Target, a bacterial VRR-NUC domain-containing protein: MRERDIQALIKQYLQLKGWFVVKIHQSLGSYRGIADLYALKDGEHVWIEVKTPKGRTSKYQERFKEEIESHGGRYIVARGIEDLQKAGL

Starting binder, a 119-residue nanobody: QVQLQESGGGLVQSGGSLRLSCAASRNVLKNNPMGWYRQAPGNQRELVASIFSGDLTYYVDSVKGRFTISRDIAENTVYLQMNSLNPEDTAVYYCKGVFTIGGGDRHYWGKGTQVTVSS

The predicted pose of the binder on its target:
């Protein structure tokens, strides 16, 4: 399953669970390493990096994760719905 | 606007089967996510079965292998086949969909149908 298919699956699952989900399109002006999805529900904010089973986070993605978490934000790496469920989503 | 209507609930003995239906009032099922929630008294609603674009499905562990979600696009209907029912499956079952309408994603719920499993 390609990363884009996993991303669509994760977005639709979160939508069914009541989240407002925004797909982040990376461009020249984007923060380097920004996550693939942003989700919001009842004031809770979650950044979600989507990976295939074999995919690894880049140095830039790890930097973005650190920035989010050091500011009290929530960041999840997800390879499928099970990862979201383990994170309580 | 979209309306979702569940049917097929009722009383069944433990070990029995039921098939729930969720009819949509418009042709909105293609490529949009649909799911079945359930709510037992005193509990929060729980999403137990989902169907996504490409007819990919997902189930919580407690129903996996016993419940099957499916849909018929031509009939605008989503189904939940429930086999090997036990008393812990007793709940009101709700159909939910998220449909893109007018440029935005809108959340729609059915009214619910009661499923009661006797021991």
């Amino acid at each position: 399953m390609r990363e884009r298919d996993i991303q669509a699956l994760i977005k639709q699952y979160l939508q069914l669970k009541g989240w407002f989900v925004v797909k982040i399109h990376q461009s020249l002006g984007s923060y380097r390493g920004i996550a693939d999805l942003y989700a919001l529900k009842d004031g809770e904010h979650v950044w979600i990096e989507v990976k295939t089973p074999k995919g690894r986070t880049s140095k830039y993605q790890e930097r973005f994760k650190e920035e989010i978490e050091s500011h009290g934000g929530r960041y999840i790496v997800a390879r499928g719905i099970e990862d979201l469920q383990k994170a309580g989503l | 606007q979209v309306q979702l209507q569940e049917s097929g609930g009722g009383l069944v003995q433990s070990g029995g089967s039921l098939r729930l239906s969720c009819a949509a009032s418009r042709n909105v099922l293609k490529n949009n996510p649909m799911g079945w929630y359930r709510q037992a008294p005193g509990n929060q609603r729980e999403l137990v079965a989902s169907i996504f674009s490409g007819d990919l499905t997902y189930y919580v562990d407690s129903v996996k292998g016993r419940f099957t979600i499916s849909r018929d696009i031509a009939e605008n209907t989503v189904y939940l086949q429930m086999n090997s029912l036990n008393p812990e499956d007793t709940a009101v079952y709700y159909c939910k969909g998220v449909f893109t309408i007018g440029g935005g994603d809108r959340h729609y719920w059915g009214k619910g149908t009661q499923v009661t499993v006797s021991s």

The site is mostly helical, running along target residues Asp5 to Lys17, with Ile81 and Gln85 alongside and Met1 in a loop. Numbering is sequential along each chain, not an antibody scheme. All structures and binding effects here are computed, and none has been measured. The best design so far, the incumbent, is the basis and comparison for each step.

The first step combines Asn31Trp in CDR1 with Phe52Asn and Leu56Met in CDR2, and predicted affinity is lower. Phe52 lies against target Leu9, Gln12, Tyr13, Leu16 and Ile81, whereas asparagine reaches only Gln12, hydrogen-bonding to it. Trp31 loses a backbone hydrogen bond to that glutamine, and Met56 adds contact with target Asp5. Uncovering a largely hydrophobic patch is a plausible cost.

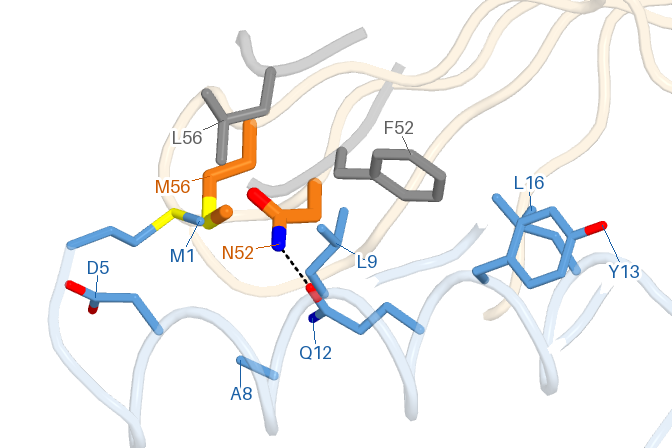
Phe52Asn and Leu56Met near target Leu9, Gln12, Tyr13 and Leu16, with old side chains gray, new ones orange and target residues blue. Dashes in these pictures mark polar contacts in a single prediction; only those that persist from model to model count as bonds in the text.

With Pro33Phe in CDR1 and Leu56Gly, predicted affinity is much lower. The complex cannot be modelled reliably, so the new contacts are unknown. Pro33 sits against target Gln12 and Leu16, where a phenyl ring may not fit, and glycine has no side chain to cover Met1 and Leu9 as Leu56 does.

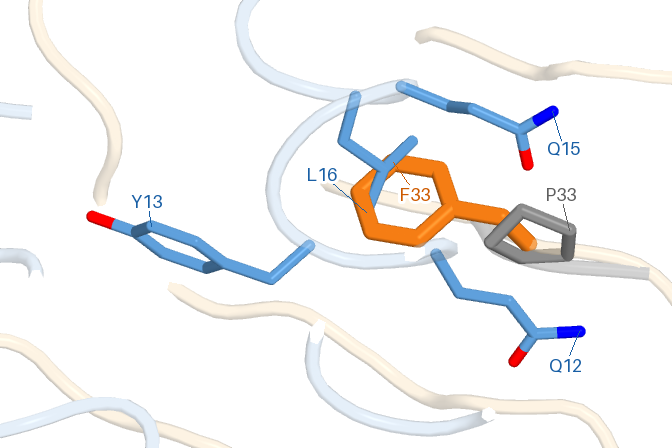
Pro33Phe overlaid on the earlier pose, beside target Gln12, Tyr13, Gln15 and Leu16.

Ser53Ile and Leu56Val in CDR2, together with Gly104Arg in CDR3, give higher predicted affinity. Ile53 keeps the backbone hydrogen bond to target Gln12 and adds side-chain packing against Ala8 and Gln12. Val56 holds on to target Leu9 but gives up Met1, and position 104 has no stable contact before or after. The added nonpolar surface at 53 is a likely contributor, though it is not tested alone. All three substitutions enter the incumbent.

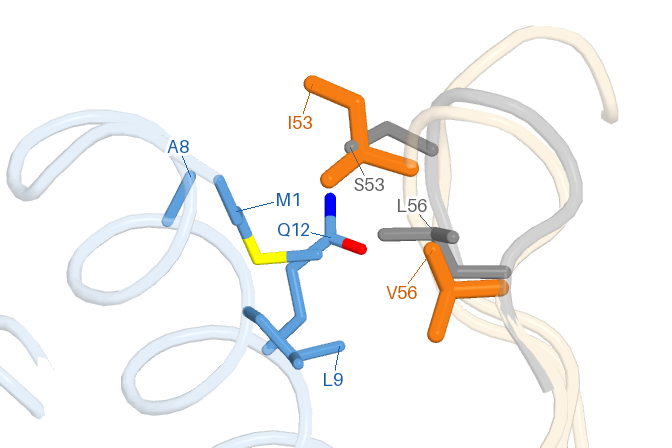
Ser53Ile and Leu56Val with target Met1, Ala8, Leu9 and Gln12.

Pairing Ser50Ile in CDR2 with Asp105Gly in CDR3 lowers predicted affinity. Ser50 only grazes target Leu16, while isoleucine rests on both Tyr13 and Leu16. However, glycine removes the hydrogen bond to target Gln15. The binder also loses Asn31's bond to Gln12, framework Tyr37's bond to the Leu16 backbone and Phe52's contact with Leu16. The larger residue may be displacing its neighbors.

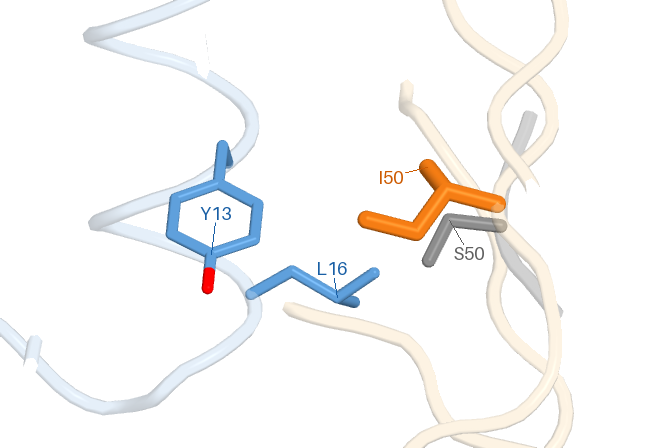
Ser50Ile next to target Tyr13 and Leu16.

Next come Val98Asn and Asp105Val, both in CDR3, and predicted affinity is essentially unchanged. Val98's packing on target Gln15 and Leu16 disappears, as does Asp105's hydrogen bond. The binder shifts, losing hydrogen bonds from Tyr37 and Tyr58, but Ile53 gains target Leu9 and Tyr58 gains Tyr13 and Leu16. Those gains may offset the losses. The incumbent stays.

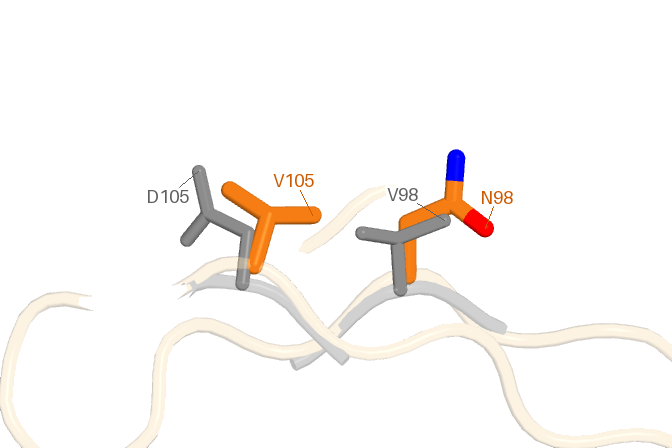
Val98Asn and Asp105Val, with the old binder overlaid on the new pose and no target residue near enough to draw.

Predicted affinity falls sharply with Gly35Ser in CDR1 plus Phe52Gln and Tyr58Leu in CDR2. In a shifted pose, Ser35 and Gln52 both hydrogen-bond to target Gln12, but Gln52 packs only against Leu9. Leu58 leaves target Ile81 and Gln85 for Gln12, Tyr13 and Leu16. Binder Tyr37 and Lys96 both lose their bonds to the Leu16 backbone. The new polar contacts apparently cannot pay for all this.

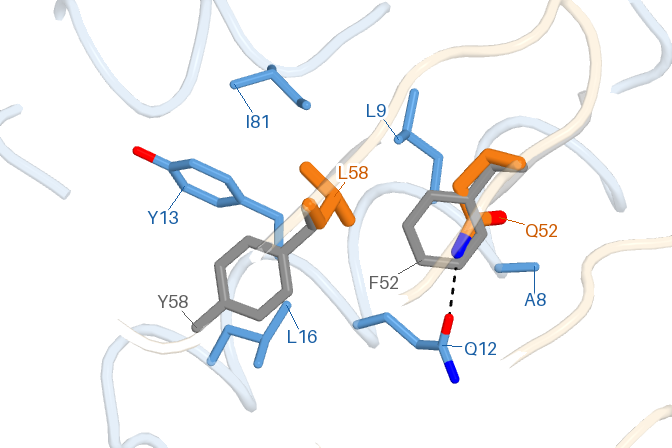
Phe52Gln and Tyr58Leu near target Leu9, Gln12, Tyr13, Leu16 and Ile81, with the old binder overlaid on the new pose.

Gly35Arg with Tyr58Asn also gives much lower predicted affinity. Asn58 preserves the hydrogen bond to target Gln85 but not the tyrosine's packing on Ile81 and Gln85. Arg35 presses against target Leu16, which glycine hardly reaches, and binder Tyr37 and Lys96 again lose their bonds to that leucine's backbone. This suggests that a side chain at 35 gets in the way.

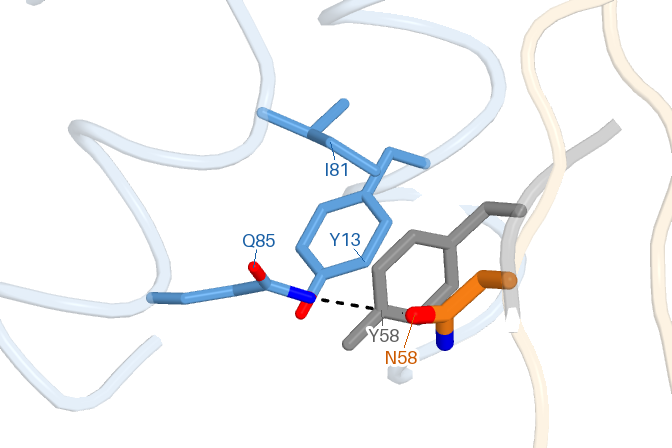
Tyr58Asn beside target Tyr13, Ile81 and Gln85.

When Gly35Arg is paired with Tyr58Lys, predicted affinity is again far lower than the incumbent's. No dependable pose emerges to explain it. Two long, positively charged side chains may be awkward on the uncharged target surface around Leu16 and Ile81.

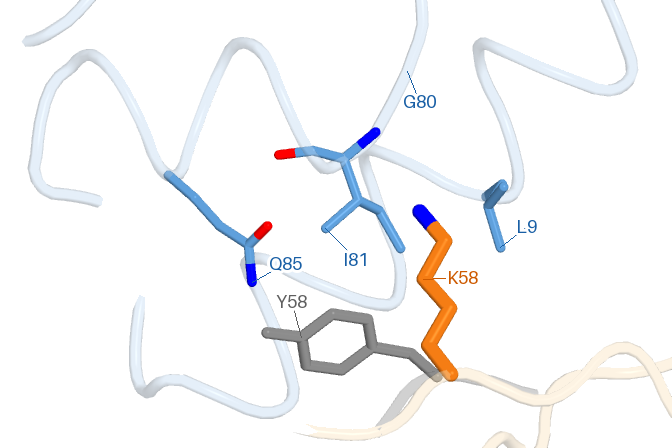
Tyr58Lys overlaid on the earlier pose, near target Leu9, Ile81 and Gln85.

The next step, Pro33His with Lys96Leu in CDR3, yields lower predicted affinity. His33 touches target Leu16 as well as Gln12, but Leu96 loses both the lysine's packing on Leu16 and its bond to the backbone there. The pose moves, bringing new contacts for binder Ile53 while breaking the hydrogen bonds from Tyr37 and Tyr58. A similar shift was tolerated earlier, so it is probably not the whole explanation.

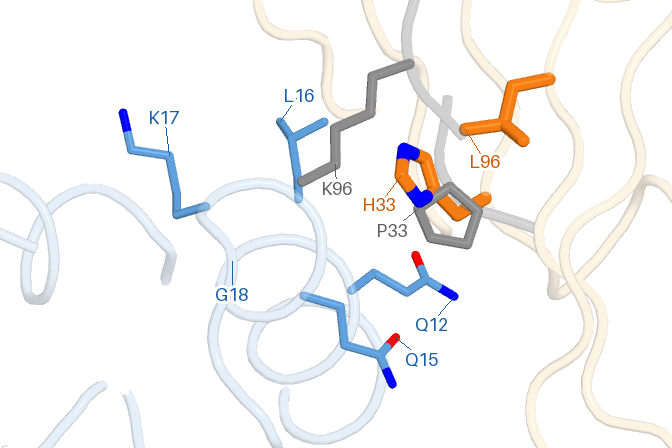
Pro33His and Lys96Leu with target Gln12, Gln15, Leu16 and Lys17.

Asn32Ser and Pro33Asn in CDR1, combined with Phe52Asn, bring a large drop in predicted affinity. The model finds no trustworthy arrangement. Asn32 is only marginally in contact with target Gln12, so the likelier problem is replacing two nonpolar packing residues with amides, which cost more to take out of water.

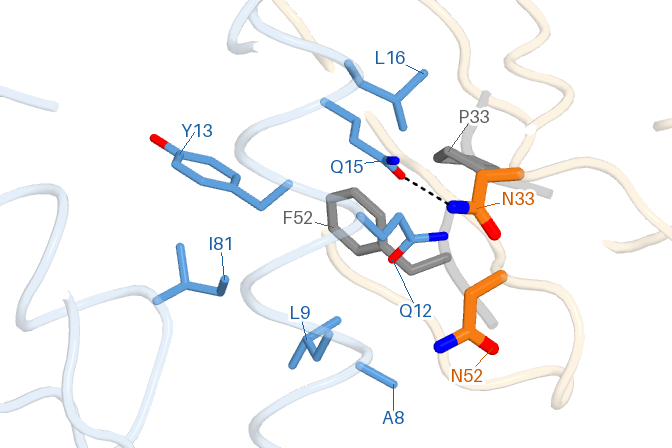
Phe52Asn and Pro33Asn near target Leu9, Gln12, Tyr13 and Leu16.

For Pro33Thr with Phe52Tyr, predicted affinity is lower. Tyr52 keeps all of the phenylalanine's partners, and Thr33 adds a hydrogen bond to target Gln12 and packing on Leu16. The contacts do not explain this result, although burying two new hydroxyls could carry a cost.

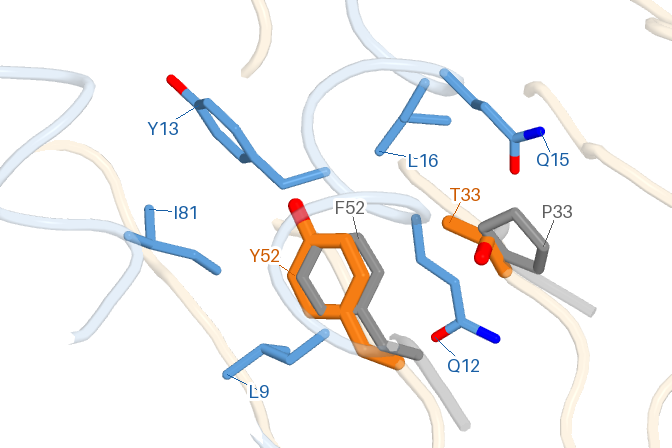
Phe52Tyr and Pro33Thr against target Leu9, Gln12, Tyr13, Leu16 and Ile81.

Combining Asn31Tyr, Tyr58Ser and Val98Met reduces predicted affinity. Tyr31 retains the backbone bond to target Gln12, and Ser58 still touches Ile81 and bonds to Gln85. Met98 keeps target Gln15 but loses Leu16, as Phe52 also does. A new salt bridge from binder Lys64 to target Glu82 seems not to make up for the thinner coverage of Leu16.

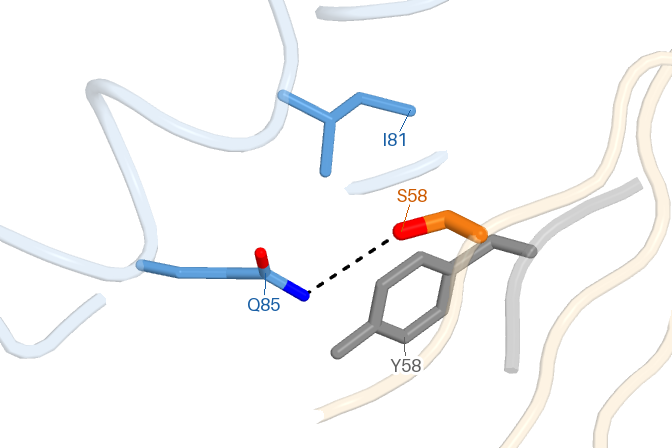
Tyr58Ser beside target Ile81 and Gln85.

Pro33Ser with His107Ser in CDR3 leaves predicted affinity about level. Ser33 packs on target Gln12 as proline does, while Ser107 loses the histidine's contact with Gly18. The pose shifts, trading the hydrogen bonds of Tyr37 and Tyr58 for extra packing by Ser50 and Ile53. A small residue looks acceptable at 33, but neither substitution is kept.

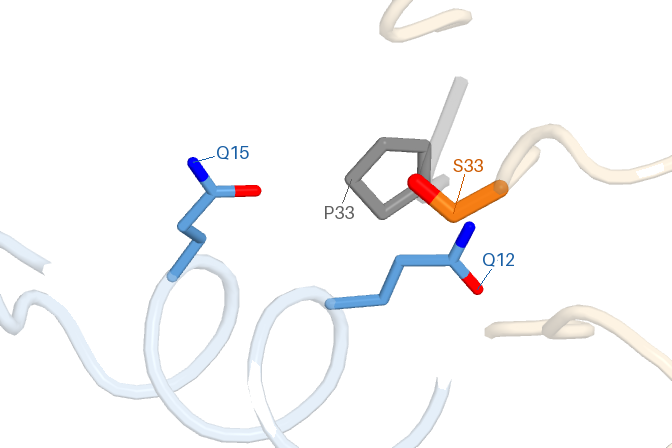
Pro33Ser near target Gln12 and Gln15.

With Phe52Leu and Tyr58Asn, predicted affinity is higher, and both are carried forward. Leu52 covers target Leu9, Gln12 and Tyr13 without reaching Leu16 or Ile81, and Asn58 touches Ile81 without bonding to Gln85. Shrinking two aromatics may let the surfaces settle together, but the contacts alone do not account for the gain. Since Tyr58Asn also appeared in the large loss with Gly35Arg, the arginine now looks the likelier cause there.

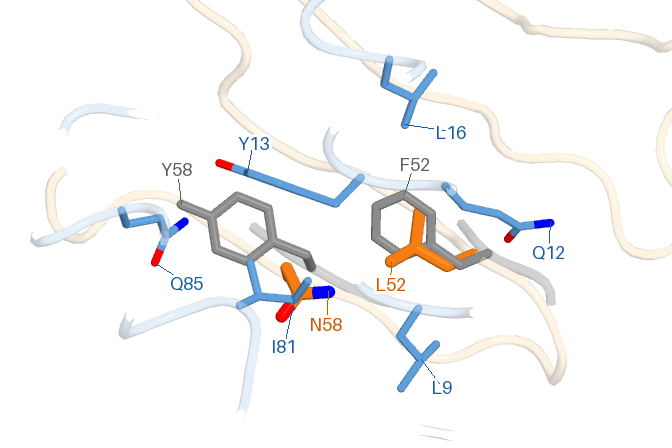
Phe52Leu and Tyr58Asn with target Leu9, Gln12, Tyr13, Ile81 and Gln85.

Pro33Ala and Leu52Met raise predicted affinity, and this variant becomes the incumbent. Alanine keeps the proline's contacts with target Gln12 and Leu16. Methionine, longer and more flexible than leucine, adds Leu16 while holding Leu9, Gln12 and Tyr13. Binder Leu47, in the framework, moves from target Lys17 to Leu16, and Asn58 gains a hydrogen bond to Gln85. Closer enclosure of Leu16 is a reasonable explanation, though the two substitutions cannot be separated.

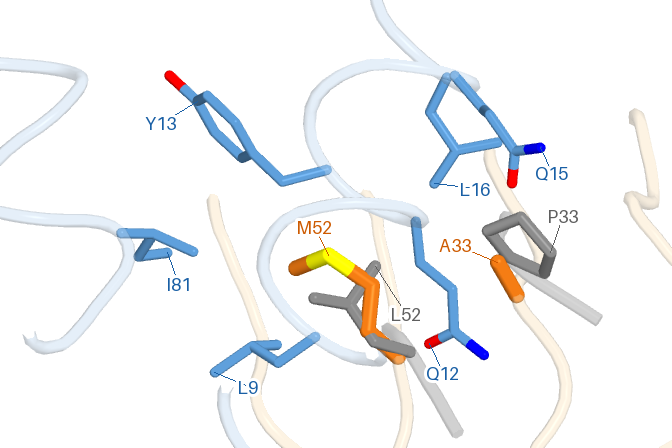
Leu52Met and Pro33Ala around target Leu9, Gln12, Tyr13 and Leu16.

Asn31Ser, Asn58Thr and Lys96Ile together give lower predicted affinity. Ser31 keeps the backbone bond to target Gln12, and position 96 makes only glancing contact before and after. Thr58 adds packing on target Tyr13 but loses the hydrogen bond to Gln85. That loss may matter, although new contacts from binder Leu47, Met52 and His107 leave the cause unclear.

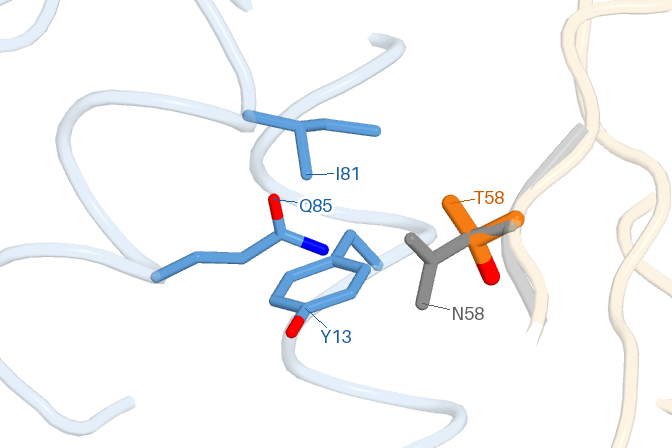
Asn58Thr beside target Tyr13, Ile81 and Gln85.

The best design overall carries Pro33Ala, Phe52Met, Ser53Ile, Leu56Val, Tyr58Asn and Gly104Arg. Its predicted affinity is much higher than that of the starting nanobody, and its interface is modelled with confidence.

Final sequence: QVQLQESGGGLVQSGGSLRLSCAASRNVLKNNAMGWYRQAPGNQRELVASIMIGDVTNYVDSVKGRFTISRDIAENTVYLQMNSLNPEDTAVYYCKGVFTIGGRDRHYWGKGTQVTVSS

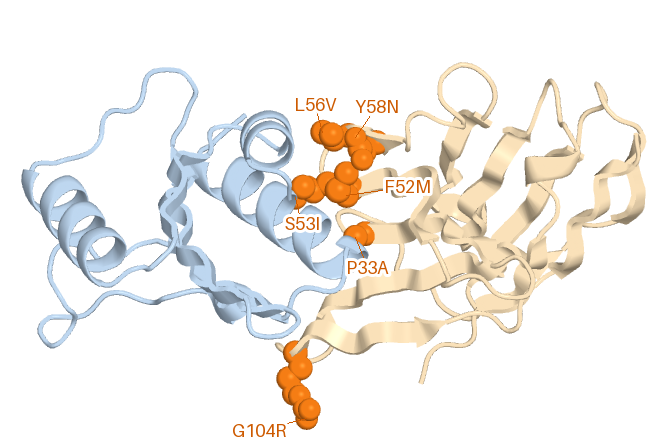
The whole final complex, with the target pale blue, the binder pale orange and side chains that differ from the start as orange spheres.

The predictions favor a binder that covers target Leu9, Gln12, Tyr13 and Leu16 with nonpolar side chains of moderate size. That means a flexible aliphatic residue such as methionine at binder position 52, isoleucine at 53, valine at 56 and a small alanine at 33, with Leu47 helping to surround Leu16. Polar contacts complete the interface: the backbones of 31 and 53 bond to target Gln12, Tyr37 bonds to the Leu16 backbone, and Asn58 touches Ile81 and bonds to Gln85. Asp105 bonds to target Gln15, which Val98 also contacts, and forms a salt bridge with Lys11.

The predictions argue against polar side chains at 52, bulky ones at 33 and replacing Gly35. Variants that replace Asn31 or Lys96 also lose ground. Because every step changes several residues, these preferences are inferred from combinations, and an extra hydrogen bond or contact is no guarantee of higher predicted affinity.